The target is a NUDIX domain-containing protein from Taibaiella.

Target sequence: MEHQWSEWVNWLQQRLQQPLPGYEAQRKMMNINRPDVRVTPETARQSGVMLLLYPEAQDVRLVLIERTDDGGVHGGQIALPGGRKEDYDTDIVDTALREANEEVNLDRESVQVLGQLSPLYIPVSNFEVHPVIVVSDRKPELSPSEAEVARILYLSLSGIFADKDDVEVRPSGFPNMTIRTVAYMMNDTKYIWGATAMILSELEAIWEERPGQ

Starting binder: MKKEFTELQLIAAVVLLQEFFENPNADKEDIEELLEKVEGMSDEELKEYAKEYEEIAEEAIEDLKKYLEQ

Structure prediction before any mutation:
């Protein structure tokens, strides 16, 4: 990854300060049965997630996690590091980085915050998710918190965006509940869907705008 | 949570839980809050959610009943 990484990072940082693709990009990976709520209530719970990007060979990789199966909510779900804002967080960027430190042992001093993608409101859980774009010049040194994270995934953006399909999801605590949704396919048994896929859809739209592709 | 839900409340809760799982940052306490919201809904609101299920498996309702017994 020659000077192309530095040029791309500078481009992305400036791109994030322009009008973002927003809801129209997010909705491409939205479950069609999801309520179309465009206004976030003031009561919405605030959360932050981290999109940590780094170079490898001629590609850009993203850090994701596979959640520990706790018998209820997240069993094996692929997600971005992140979580709820706490009262002691100074801002939502602090939330995303604090959660990343807790979940994957991120050294906050080893990364550069570039900006944010569009917030995503999730009506049923009343969450507003703030995606924070973060870069590292090399593969980050991470380790999973066994209580929350089953494994850390290091996936190429081009690989994630190349394969989309419809899937059936069965939450671990509710095995007879079937959720049919669009997803980014990693293989027959692992895929990215829901809020994570909607966030990545906006990143995909920006990825397609990159110079010199 | 050991609440006595009506059949209409159970159906609405299953529909809402299917959408709920799209959020990887929500936890068990957030499920409890969703269920409290369902408990407070009017019959009109509950019926609106119930119309969106075309084939909620009875087994999915049983999954919810088992969850509520814990």
């Amino acid at each position: 990854m020659e000077h192309q990484w530095s040029e791309w990072v500078n481009w992305l940082q400036q791109r994030l300060q322009q009008p973002l693709p927003g809801y129209e990009a997010q909705r491409k990976m939205m479950n069609i049965n999801r309520p179309d709520v465009r206004v976030t209530p003031e009561t919405a719970r605030q959360s932050g997630v981290m999109l940590l990007l780094y170079p490898e060979a001629q590609d850009v990789r993203l850090v994701l996690i596979e959640r520990t199966d706790d018998g209820g909510v997240h069993g094996g779900q692929i997600a971005l590091p992140g979580g709820r804002k706490e009262d002691y967080d100074t801002d939502i960027v602090d939330t995303a980085l604090r959660e990343a430190n807790e979940e994957v042992n991120l050294d906050r001093e080893s990364v550069q915050v570039l900006g944010q993608l569009s917030p995503l409101y999730i009506p049923v859980s009343n969450f507003e998710v703030h995606p924070v774009i973060v870069v590292s010049d090399r593969k980050p040194e991470l380790s999973p918190s066994e209580a929350e994270v089953a494994r850390i995934l290091y996936l190429s953006l081009s690989g994630i965006f190349a394969d989309k399909d419809d899937v059936e999801v069965r939450p671990s605590g509710f095995p007879n509940m079937t959720i049919r949704t669009v997803a980014y396919m990693m293989n027959d048994t692992k895929y990215i869907w829901g809020a994570t896929a909607m966030i990545l859809s906006e990143l995909e739209a920006i990825w397609e705008e990159r110079p010199g592709q | 949570m050991k609440k006595e839900f009506t059949e209409l409340q159970l159906i609405a809760a299953v529909v809402l839980l299917q959408e709920f799982f799209e959020n990887p940052n929500a936890d068990k306490e957030d499920i409890e809050e969703l269920l409290e919201k369902v408990e407070g809904m009017s019959d009109e609101e509950l019926k609106e959610y119930a119309k969106e299920y075309e084939e909620i498996a009875e087994e999915a309702i049983e999954d919810l009943k088992k969850y509520l017994e814990q």

All structures and binding outcomes here are computed, and none has been tested experimentally.

## Variant 1: E19Q

Does E19Q, in the binder's first helix, make a better or a worse predicted binder?

Result: Neither; it stays comparable. Glutamine keeps glutamate's contact with target V124 and also reaches P35, so the negative charge seems dispensable. The starting design remains the reference.

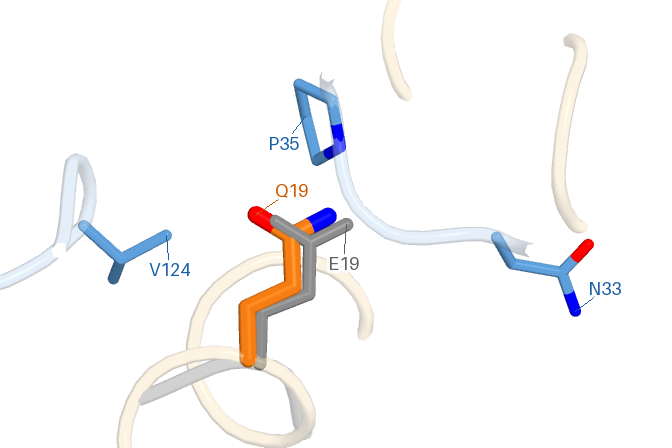
E19Q near target N33, P35 and V124, with the old side chain gray, the new one orange and target residues blue. These views use one predicted model apiece and draw its polar contacts as dashes; the description keeps to bonds found in a majority of the models.

## Variant 2: E59F

Does E59F, in the fourth helix, leave predicted binding better or worse than the reference?

Result: Worse. Glutamate rests against target N176, whereas the phenylalanine variant cannot be placed reliably on the target. A bulky hydrophobic ring may suit this polar neighbor poorly. The mutation is dropped.

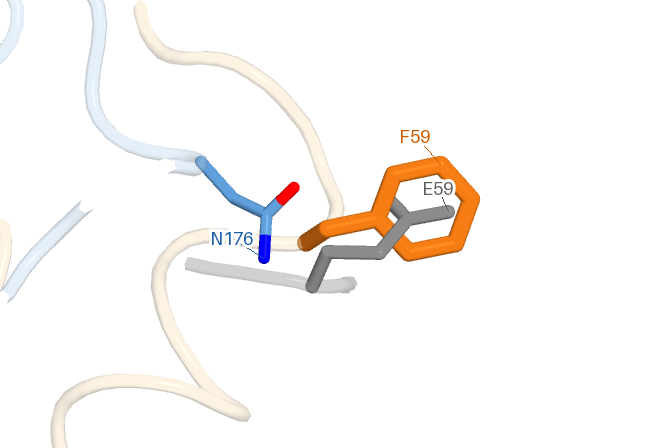
E59F beside target N176.

## Variant 3: N23Y

Is weaker binding expected from N23Y, in the loop after the first helix?

Result: No, comparable binding is expected. Tyrosine keeps asparagine's packing against target I122 and F127, adds V129 and A195, and exchanges a hydrogen bond to S125 for one to S47. Its backbone also bonds to target H74. Nearby, binder F20 and N25 gain contacts, while Q18 loses its bond to target T178. Gains and losses may cancel, and N23 stays.

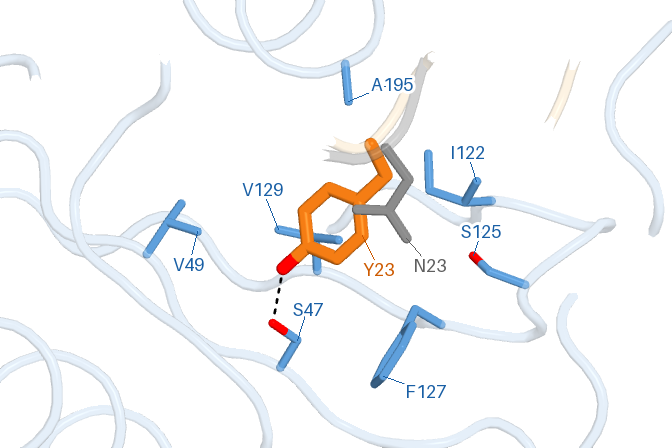
N23Y among target S47, V49, I122, S125, F127, V129 and A195.

## Variant 4: Y53D

Is Y53D, in the loop before the fourth helix, predicted to strengthen or weaken binding?

Result: It is predicted to strengthen it. Neither residue touches the target consistently, so contacts do not explain the gain. Aspartate might favor the binder's own loop shape. This variant becomes the reference.

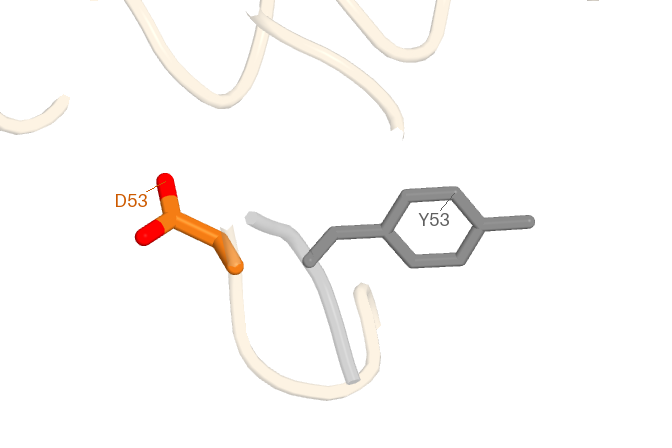
Y53D, with no target residue close enough to be drawn.

## Variant 5: L34Y

Would L34Y, in the second helix, be expected to bind less well than the reference?

Result: Yes, less well. Both side chains lie against target V124. With tyrosine, binder L64 gains target F174, but binder Q18, N23 and A60 lose their links to target T178, F127 and M177, respectively. The larger ring may shift how the binder sits. L34 is retained.

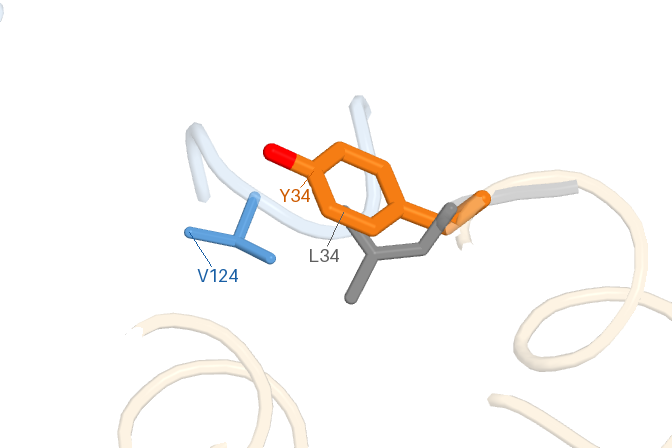
L34Y beside target V124.

## Variant 6: L17N

With L17N in the first helix, does predicted binding drop?

Result: Yes, it drops sharply. Leucine nestles against target F174 and M177, and with asparagine no dependable bound arrangement emerges. A polar amide is probably a poor partner for these hydrophobic side chains, and it also favors a helix less. L17 stays.

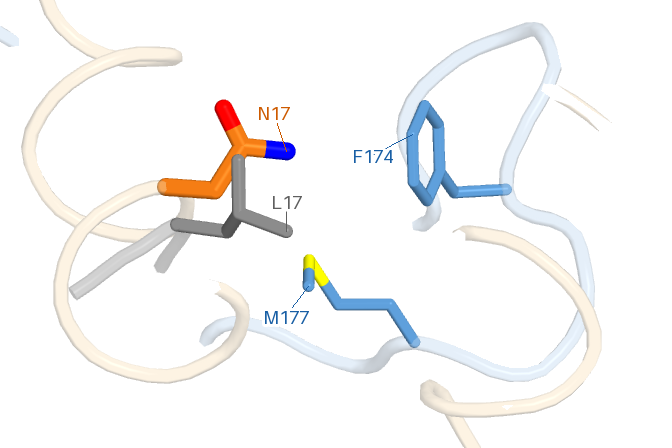
L17N beside target F174 and M177.

## Variant 7: D63V

Does D63V, in the fourth helix, yield a better or a worse predicted binder?

Result: A far worse one. Aspartate lies along target F174, P175 and N176, hydrogen bonding to the backbone and side chain of N176. The valine variant's placement is too uncertain to read contacts from. Valine's side chain cannot form hydrogen bonds, which plausibly costs the binder its hold on this target loop. The mutation is discarded.

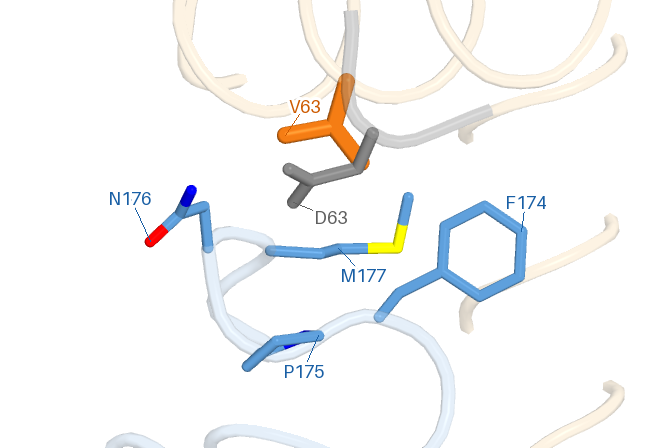
D63V beside target F174, P175, N176 and M177.

## Variant 8: E52I

Is modelled binding better or worse with E52I, in the loop before the fourth helix?

Result: Neither; it looks about equal. Glutamate only grazes target N33, and isoleucine sits against it more fully. This peripheral contact seems to add little, so the reference is unchanged.

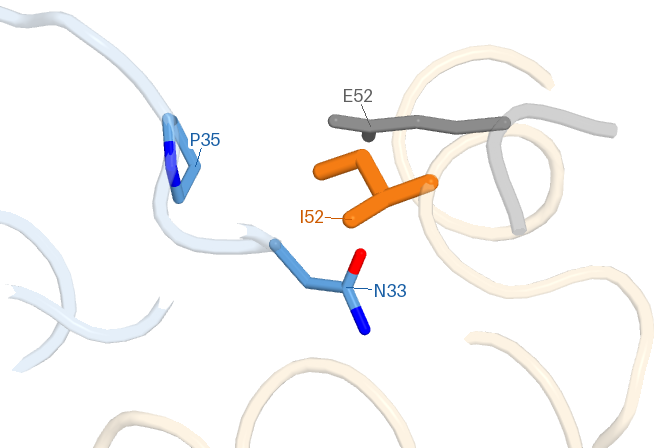
E52I near target N33 and P35.

## Variant 9: N25L

Is weaker binding expected from N25L, in the loop after the first helix?

Result: No, better binding is expected. In the reference, asparagine contacts target F127. Leucine keeps that contact and extends to V49, G82 and V129, while binder V14 picks up target M177. Leucine likely fills this largely nonpolar pocket better than an amide can. N25L joins Y53D in the new reference.

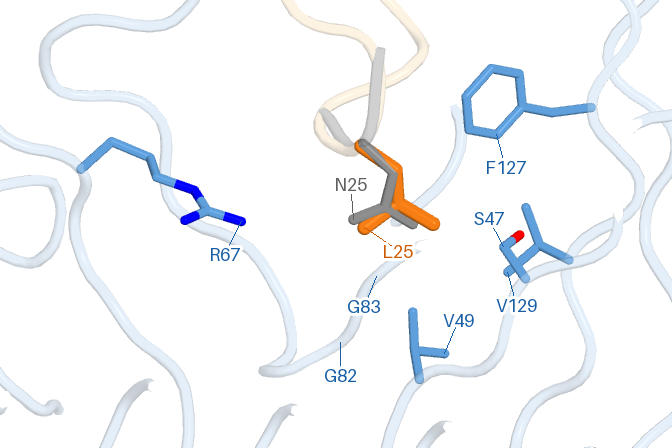
N25L among target S47, V49, R67, G82, G83, F127 and V129.

## Variant 10: A26S

Is A26S, in the same loop, predicted to strengthen or weaken binding?

Result: It is predicted to weaken it. Serine preserves alanine's backbone hydrogen bond to target H74 and adds a side-chain bond to it, but loses contact with F127. The backbone of binder P24 also gains a bond to target R67. The new bonds may not repay the cost of taking a hydroxyl out of water. A26 stays.

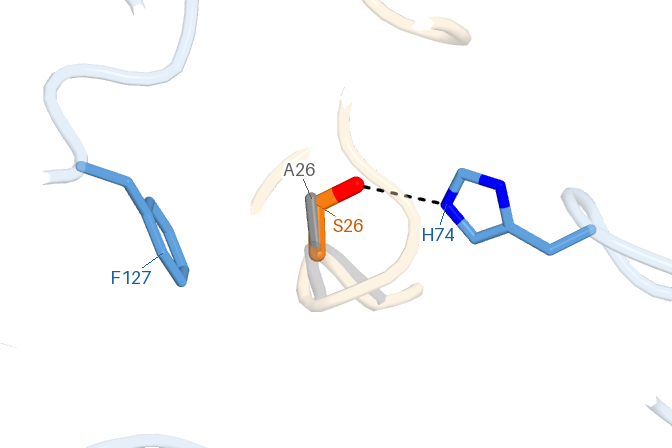
A26S beside target H74 and F127.

## Variant 11: I31Q, Y49E and D63E

Would I31Q, Y49E and D63E together, in the second, third and fourth helices, be expected to bind less well?

Result: No, they are expected to bind better. Q31 touches target V73 as isoleucine does, and position 49 has no lasting target contact either way. E63 preserves aspartate's packing along target F174, P175 and N176 and its hydrogen bonds to N176. Binder F20 gains target V73 and binder L64 gains target M177, while binder L17 and Q18 lose target F174 and M177, respectively. No single mutation can be credited, and all three enter the reference.

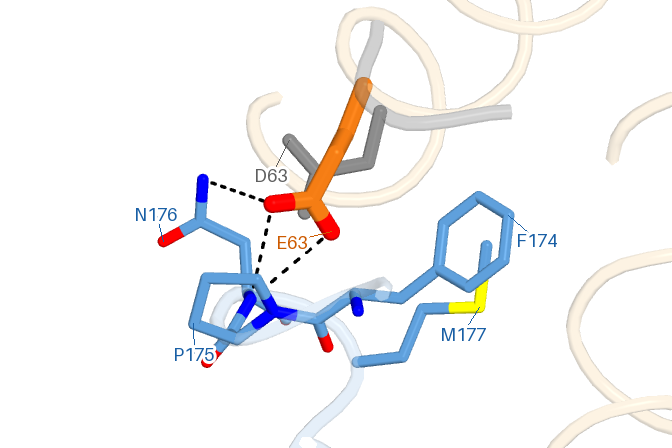
D63E beside target F174, P175, N176 and M177.

## Variant 12: E63A

Does predicted binding drop with E63A, in the fourth helix?

Result: Yes, it drops. Alanine only brushes target F174 and N176 and loses glutamate's hydrogen bonds, while other contacts shift around it. Together with D63V, this suggests that the position needs a side chain able to hydrogen bond with N176. E63 is kept.

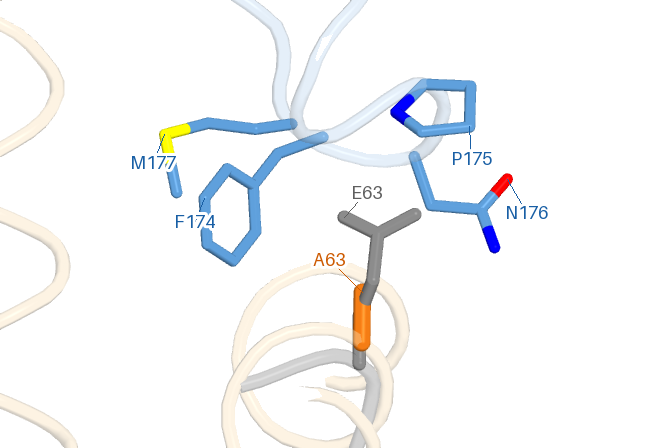
E63A beside target F174, P175, N176 and M177.

## Variant 13: E69A

Does E69A, near the end of the fourth helix, make the predicted binder better or worse?

Result: Neither; it remains comparable. Position 69 has no persistent target contact with either side chain, which probably explains its tolerance. Elsewhere, binder K28 gains target V73 and binder E19 loses target P35. The reference stands.

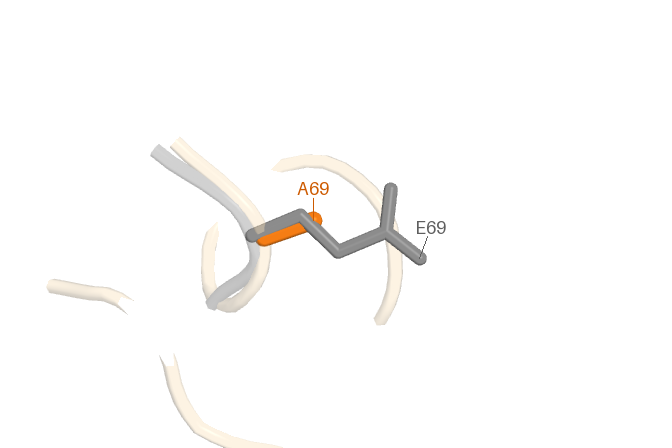
E69A, with no target residue close enough to be drawn.

## Variant 14: A26S, L34M and K37R

Do A26S in the loop and L34M and K37R in the second helix leave predicted binding better or worse?

Result: Worse. S26 again adds a bond to target H74, this time keeping F127. M34 only skims target V124, where leucine packs properly, and R37 makes a hydrogen bond to the V124 backbone that lysine lacks. A26S is unfavorable alone and may contribute here, but the effects cannot be separated. None is carried forward.

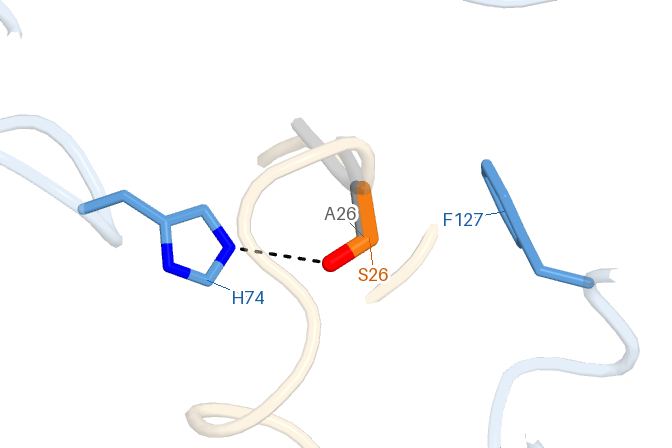
A26S beside target H74 and F127.

## Variant 15: N23F

Is weaker binding expected from N23F, in the loop after the first helix?

Result: Yes, weaker binding is predicted. Phenylalanine keeps the backbone bond to target H74 and the packing against I122 and F127, and adds V129, but loses the bond to S125. Binder L25 gives up target V49, F127 and V129 while gaining G83, suggesting that the ring crowds it out. Tyrosine is tolerated in variant 3, but it offers a hydroxyl and has no L25 to compete with. N23 stays.

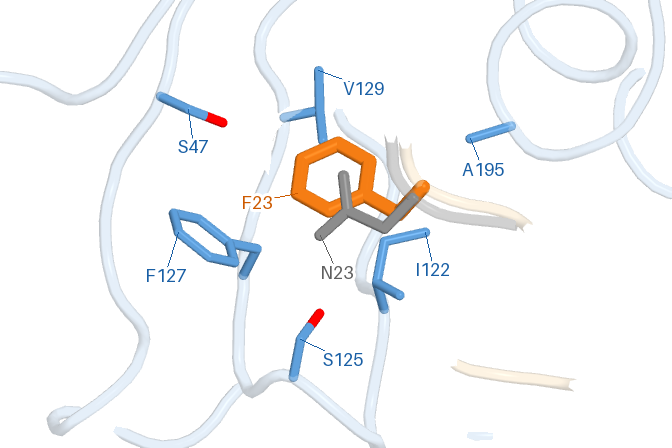
N23F among target S47, I122, S125, F127, V129 and A195.

## The final design

The best design is variant 11, which carries N25L, I31Q, Y49E, Y53D and D63E. It has a confidently modelled interface and is predicted to bind far better than the starting design.

Final binder: MKKEFTELQLIAAVVLLQEFFENPLADKEDQEELLEKVEGMSDEELKEEAKEDEEIAEEAIEELKKYLEQ

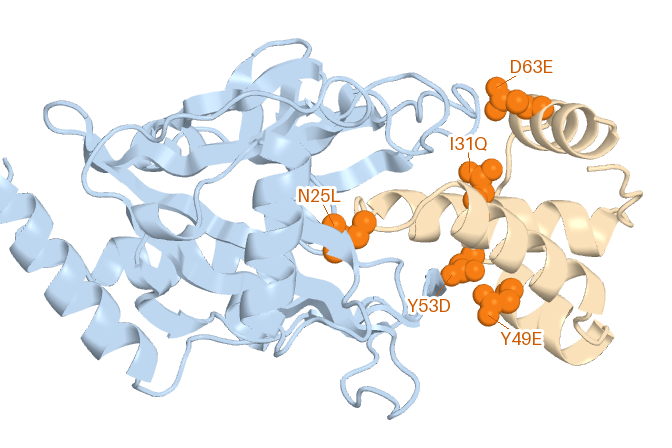
The final complex, with the target pale blue, the binder pale orange and side chains that differ from the start as orange spheres.

## What the target wants

The predictions favor leucine at binder position 25, in the pocket formed by target V49, G82, F127 and V129, flanked by a compact polar N23 and a small nonpolar A26. They also favor a hydrophobic L17 against target M177, leucine at 34 against target V124, and an acidic residue at 63 that hydrogen bonds to target N176, with E59 nearby.

Other modelled anchors are never varied. Binder F20 and F21 supply aromatic packing around target V73, V124 and F174. Binder E22 forms a salt bridge with target R34, binder D30 with target R45 and R84, and binder E33 with target R45.

The predictions disfavor asparagine at 17, serine at 26, valine or alanine at 63, tyrosine at 34, phenylalanine at 59, and phenylalanine at 23 alongside L25. Positions 19, 52 and 69 tolerate the substitutions tried, while aspartate at 53 is favored despite having no steady contact with the target.